Designing a minibinder against KhpA

The target is the RNA-binding protein KhpA from Chloroflexota.

Target sequence: MKDLIEYIARSLVDQVDKVEVTQQKGPGGKIKFELRVAREDMGRVIGKGGKVANAMRVLLRVAAARDEKQATLDVIEPK

Starting binder: DDEEFEEKIVAIFKELGDALIEKVKEGEKEKVEEFLEAARELVKEMDEKYREVFEKALEEVEKAIKKASQ

Predicted complex (target, then binder):
């Protein structure tokens, strides 16, 4: 699951070395993934109308269901 | 570099494809179609140098799902 998000994000961004994916426990034992990219790449991973981020969420949901888990994805704005 | 990236993408999509085949057998075709649509949208937005790798991986998943649904 983490690898899926990481490889997709690396395929979308200019600054590949700034891609970071972290995994945290969410409410009810769900998994929360946080994707961090360079500020210049935020638009690439979110996409027009959030379509890219939503597509990643769909793929993540299928991957999580394989292991009978639920997962969410947040794109985190860099400081 | 490119060959390692391609191998990892193919492996990941193969694992997802196997999970989707199980969903088809369970009658959850809507989830399978949702995945395929999302994957196609992502491939369209990818950098040109990565697009072909993902297209190949997606084509193999689609073939496997079609074959298993017969």
């Amino acid at each position: 699951m983490k690898d899926l998000i990481e490889y997709i994000a690396r395929s979308l961004v200019d600054q590949v070395d700034k891609v970071e994916v972290t995994q945290q426990k969410g409410p009810g034992g769900k998994i929360k993934f946080e994707l961090r990219v360079a500020r210049e790449d935020m638009g690439r991973v979110i996409g027009k109308g959030g379509k890219v981020a939503n597509a990643m969420r769909v793929l993540l949901r299928v991957a999580a269901a394989r292991d009978e888990k639920q997962a969410t994805l947040d794109v985190i704005e860099p400081k | 570099d490119d060959e390692e990236f391609e191998e990892k993408i193919v492996a990941i999509f193969k694992e997802l494809g196997d999970a989707l085949i199980e969903k088809v057998k369970e009658g959850e075709k809507e989830k399978v179609e949702e995945f395929l649509e999302a994957a196609r949208e992502l491939v369209k937005e990818m950098d040109e140098k990565y697009r072909e790798v993902f297209e190949k991986a997606l084509e193999e998943v689609e073939k496997a799902i079609k074959k298993a649904s017969q």

All structures and binding effects here come from computation, and only experiments could confirm them.

The first mutant carries D47K, in a binder loop. D47 makes a backbone hydrogen bond with target S11 but lies near the like-charged target D14. Predicted binding is greatly improved. The lysine keeps the hydrogen bond, touches target L12 and forms a salt bridge with D14. Turning repulsion into attraction probably outweighs having the positive target R44 nearby. This mutant becomes the working design.

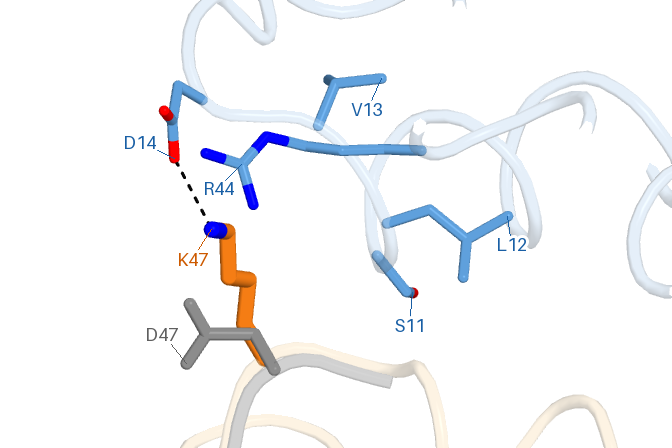
D47K beside target S11, L12, V13, D14 and R44, with the old side chain gray, the new one orange and target residues blue. In every panel, a dashed line is a polar contact in that particular model; the description keeps to bonds found in a majority of the models.

The next mutant combines D18E in helix 1 with E45D in helix 2. D18 pairs with target R66, and E45 rests against target V52. Predicted binding is reduced. D45 still reaches V52, but E18 has no steady partner, so the lost salt bridge is a plausible, unisolated cause.

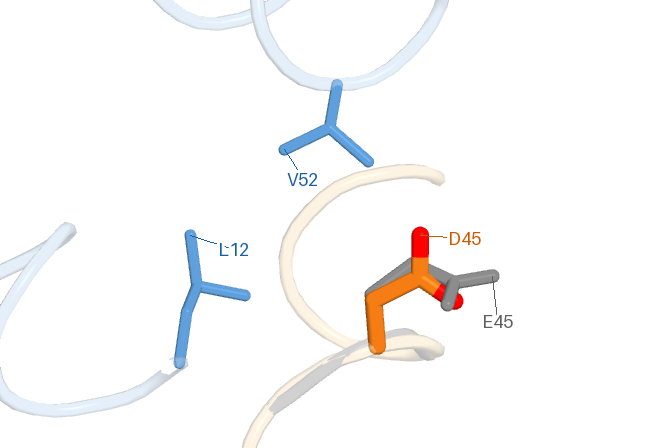
E45D with target L12 and V52.

F5Y adds a hydroxyl to a helix 1 ring that lies against target Y7. The mutation is predicted to diminish binding. The tyrosine keeps that contact and hydrogen-bonds to the Y7 backbone and target S11. These bonds may not repay the cost of taking the hydroxyl out of water.

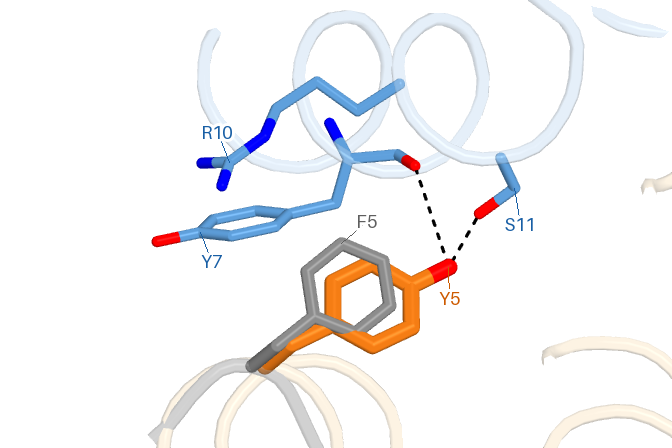
F5Y with target Y7, R10 and S11.

E15L and A38E come together. Binder E15 has a backbone hydrogen bond to target R66, while A38 sits against target A55 and V58. Predicted binding is sharply reduced. The binder adopts a different pose in which neither new residue holds a contact. A larger, charged side chain probably fits the nonpolar site of A38 poorly, though E15L may contribute.

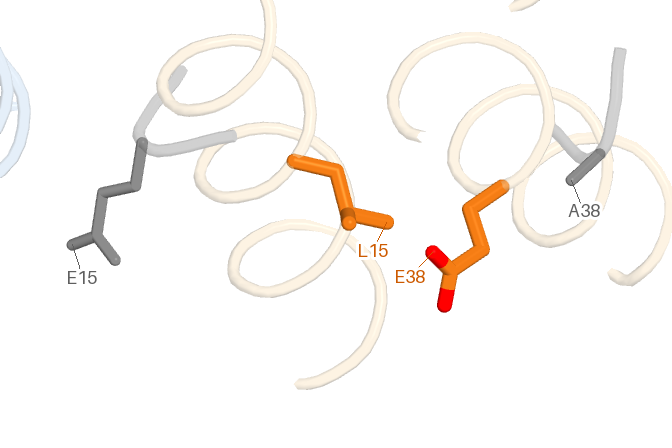
A38E and E15L, with the old binder laid onto the new pose and no target residue close enough to draw.

F35L shrinks a helix 2 residue touching target L59 and V62, and K47R accompanies it, replacing the partner of target D14. The pair is predicted to diminish binding greatly. R47 preserves the salt bridge, but L35 loses L59, and binder L20 loses V62. Looser hydrophobic packing seems the likelier cause, although the two effects are not separated.

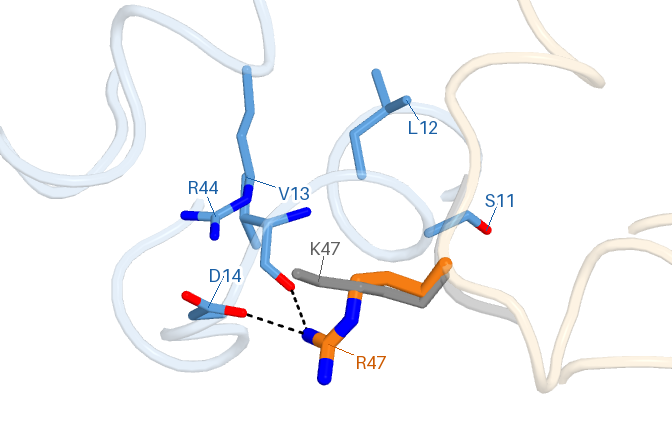
K47R with target S11, L12, V13, D14 and R44.

E15A and M46L alter, respectively, a neighbor of target R66 and a loop methionine touching target I8 and S11. Predicted binding is much reduced. A15 only grazes R66, and L46 trades I8 for target L12. Either loss could matter.

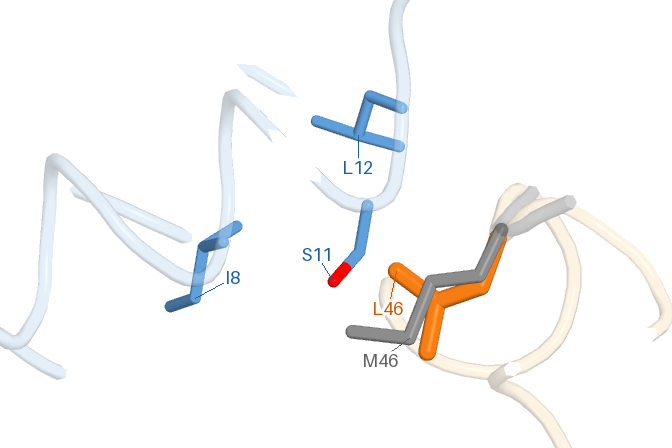
M46L with target I8, S11 and L12.

I9M lengthens a helix 1 side chain that leans on target Y7. Predicted binding is reduced. Methionine additionally reaches target I8, but binder I12 loses target D3, and binder K47 fits less closely against target L12 and D14. These shifts may outweigh the local gain.

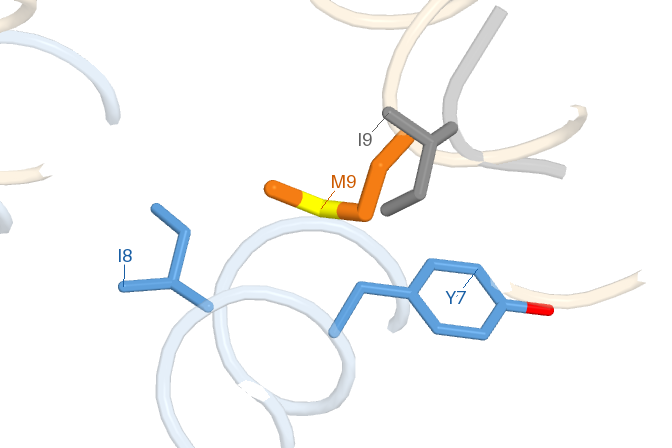
I9M with target Y7 and I8.

L42V shortens a helix 2 residue nestled among target I8, V52, A55, M56 and L59. This is predicted to diminish binding. Valine reaches only I8, suggesting that this hydrophobic patch needs the length of leucine.

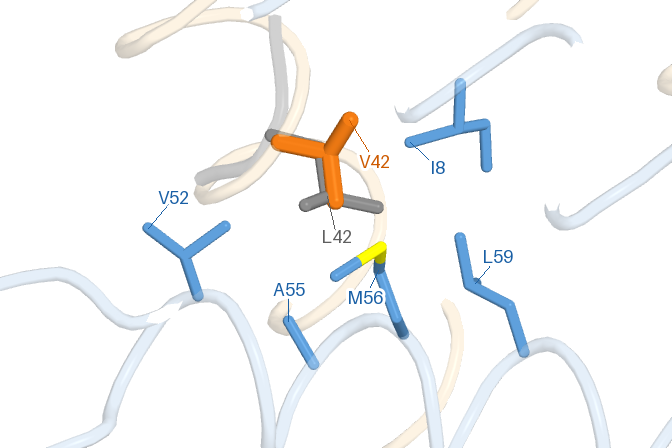
L42V with target I8, V52, A55, M56 and L59.

F5Y returns alongside K47F, changing the residues that meet target Y7 and D14. Predicted binding is greatly reduced. Y5 makes the same hydrogen bonds as before, while F47 touches target L12, V13 and D14 without a salt bridge. Since F5Y alone costs less, the missing charge pair probably adds to the loss.

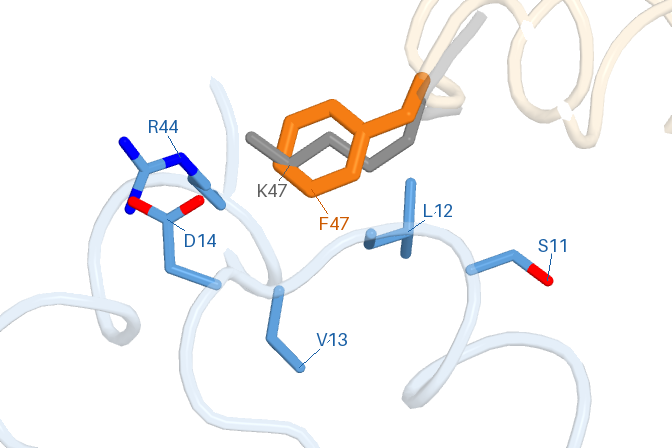
K47F with target S11, L12, V13, D14 and R44.

K8W replaces a helix 1 lysine that forms a salt bridge with target D3 and lies along target Y7. The result is a large reduction in predicted binding. Tryptophan touches target D3, L4 and Y7, while binder I12 loses D3 and L4. The salt bridge is gone too, and the bulky ring appears to crowd out its neighbor.

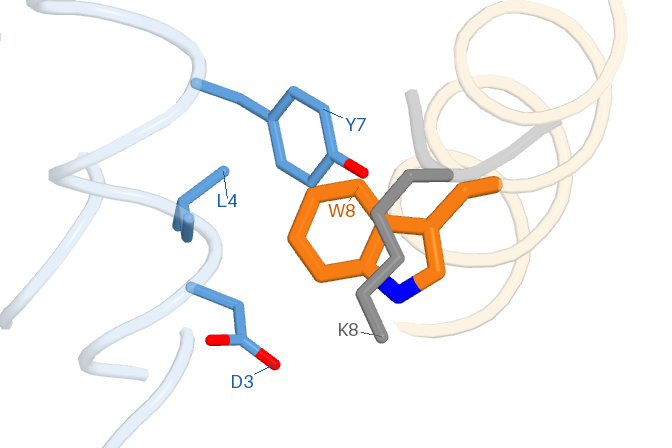
K8W with target D3, L4 and Y7.

E41Y puts a ring on helix 2, where glutamate only brushes target K51. Predicted binding is essentially unchanged, and the mutation is not kept. Tyrosine settles against target K51 and V52, but the added contact brings no evident benefit.

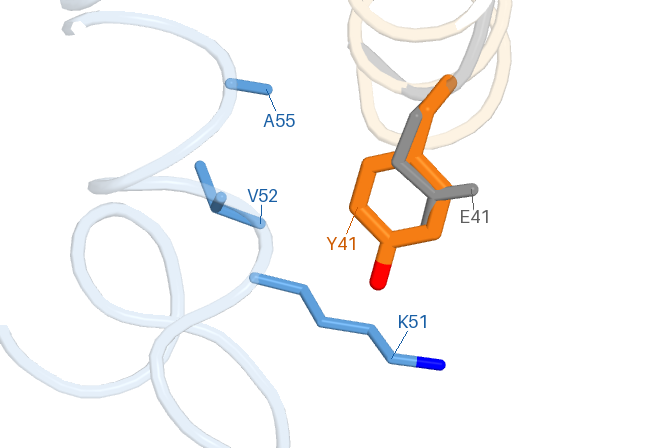
E41Y with target K51, V52 and A55.

K8I places a branched side chain where lysine meets target D3 and Y7. Predicted binding stays about the same, and the working design keeps K8. Isoleucine retains Y7 without the salt bridge. That bridge therefore looks dispensable, which points to bulk as the trouble with tryptophan.

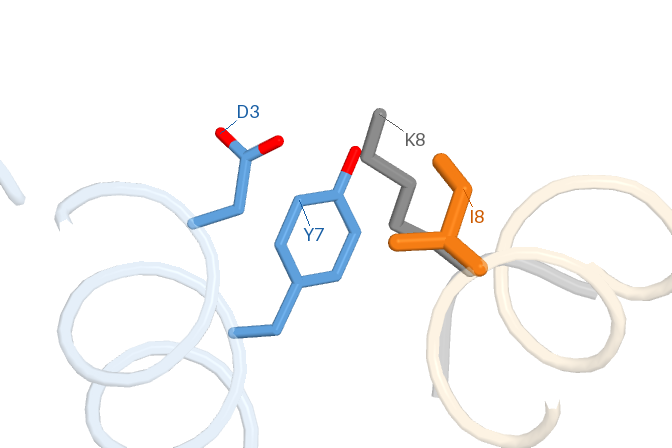
K8I with target D3 and Y7.

F35L and L42S together change residues that share target L59 and cover the surface from target I8 to V62. Predicted binding is severely reduced. The binder cannot be placed reliably, so its new contacts are unknown. Removing so much nonpolar surface plausibly undermines the center of the interface.

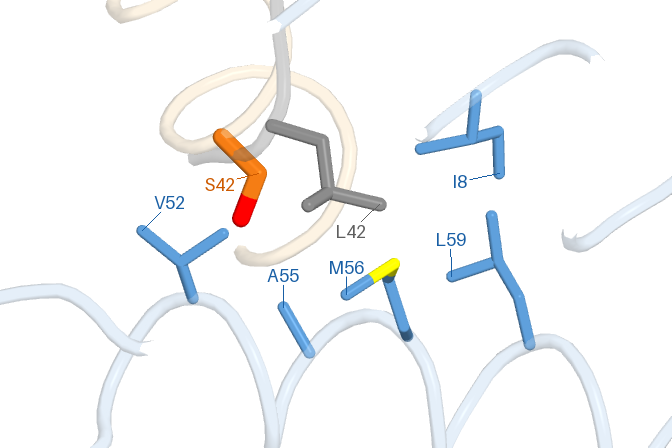
L42S laid onto the earlier design's pose, with target I8, V52, A55, M56 and L59.

F35I, on its own, replaces the ring against target L59 and V62. It is predicted to diminish binding. Isoleucine touches target V58 and V62 but misses L59, and several helix 1 contacts rearrange. As with leucine here, a smaller side chain seems unable to span the same surface.

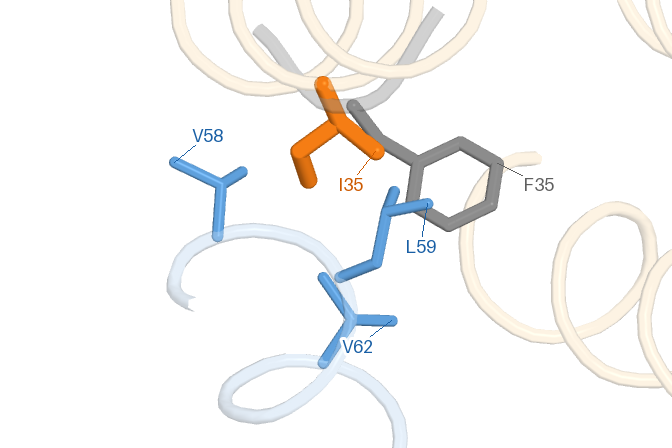
F35I with target V58, L59 and V62.

F5V and K8W alter two residues that contact target Y7, the lysine also pairing with target D3. Predicted binding is strongly reduced. Both replacements still touch Y7, and W8 reaches target L4 and I8, but binder I9 loses Y7 and binder I12 loses D3. Crowding by tryptophan could again explain this, leaving the share of F5V unclear.

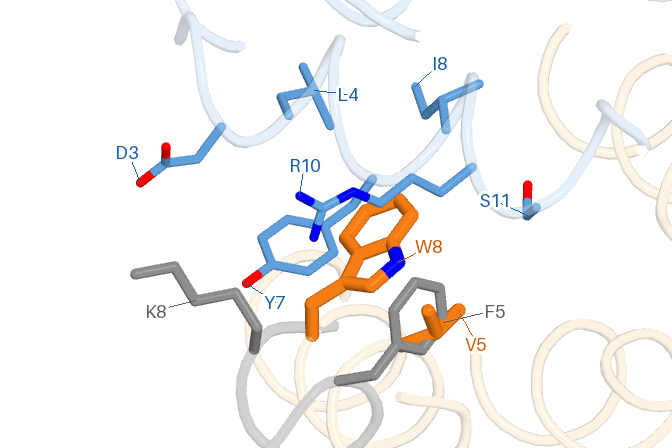
K8W and F5V with target D3, L4, Y7, I8, R10 and S11.

K23L in helix 1 and E41F in helix 2 replace charged residues that only skim target A65 and K51, respectively. The pair is predicted to boost binding and joins the working design. L23 meets target V62, which binder L16 gives up, and F41 covers target K51, V52 and A55. Extending the nonpolar contact at its edges probably helps, but neither mutation can be credited alone, especially as tyrosine at position 41 is neutral.

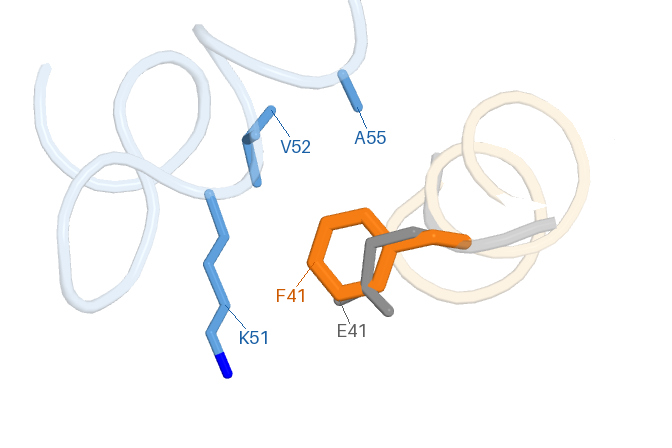
E41F with target K51, V52 and A55.

The best design carries K23L, E41F and D47K, and its predicted binding is greatly improved over the start.

Final binder: DDEEFEEKIVAIFKELGDALIELVKEGEKEKVEEFLEAARFLVKEMKEKYREVFEKALEEVEKAIKKASQ

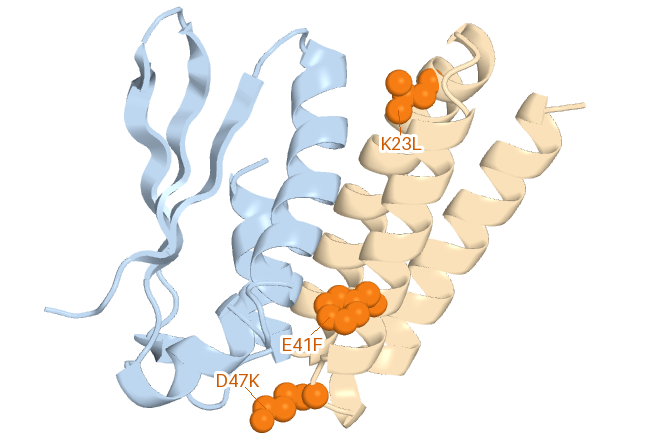
The final complex, with the target pale blue, the binder pale orange and the K23L, E41F and D47K side chains as orange spheres.

The predictions favor a binder that covers the target's nonpolar helical surface with well-fitted side chains. At the center, they prefer phenylalanine at binder position 35, spanning target L59 and V62, and leucine at 42, reaching target I8, A55, M56 and L59. A small residue at 38 and methionine at 46 also appear suitable, though that evidence comes from double mutants. Around target Y7, binder F5 and I9 fare better than the replacements tried, and position 8 accepts lysine or isoleucine.

At the edges, the clearest predicted gain is lysine at binder position 47, opposite target D14. Leucine at 23 and phenylalanine at 41 help as a pair, and the contacts of binder E15 and D18 with target R66 seem worth keeping. The predictions argue against an acidic residue at 47, tryptophan at 8, smaller side chains at 35 or 42, and the assumption that an extra contact is always a gain.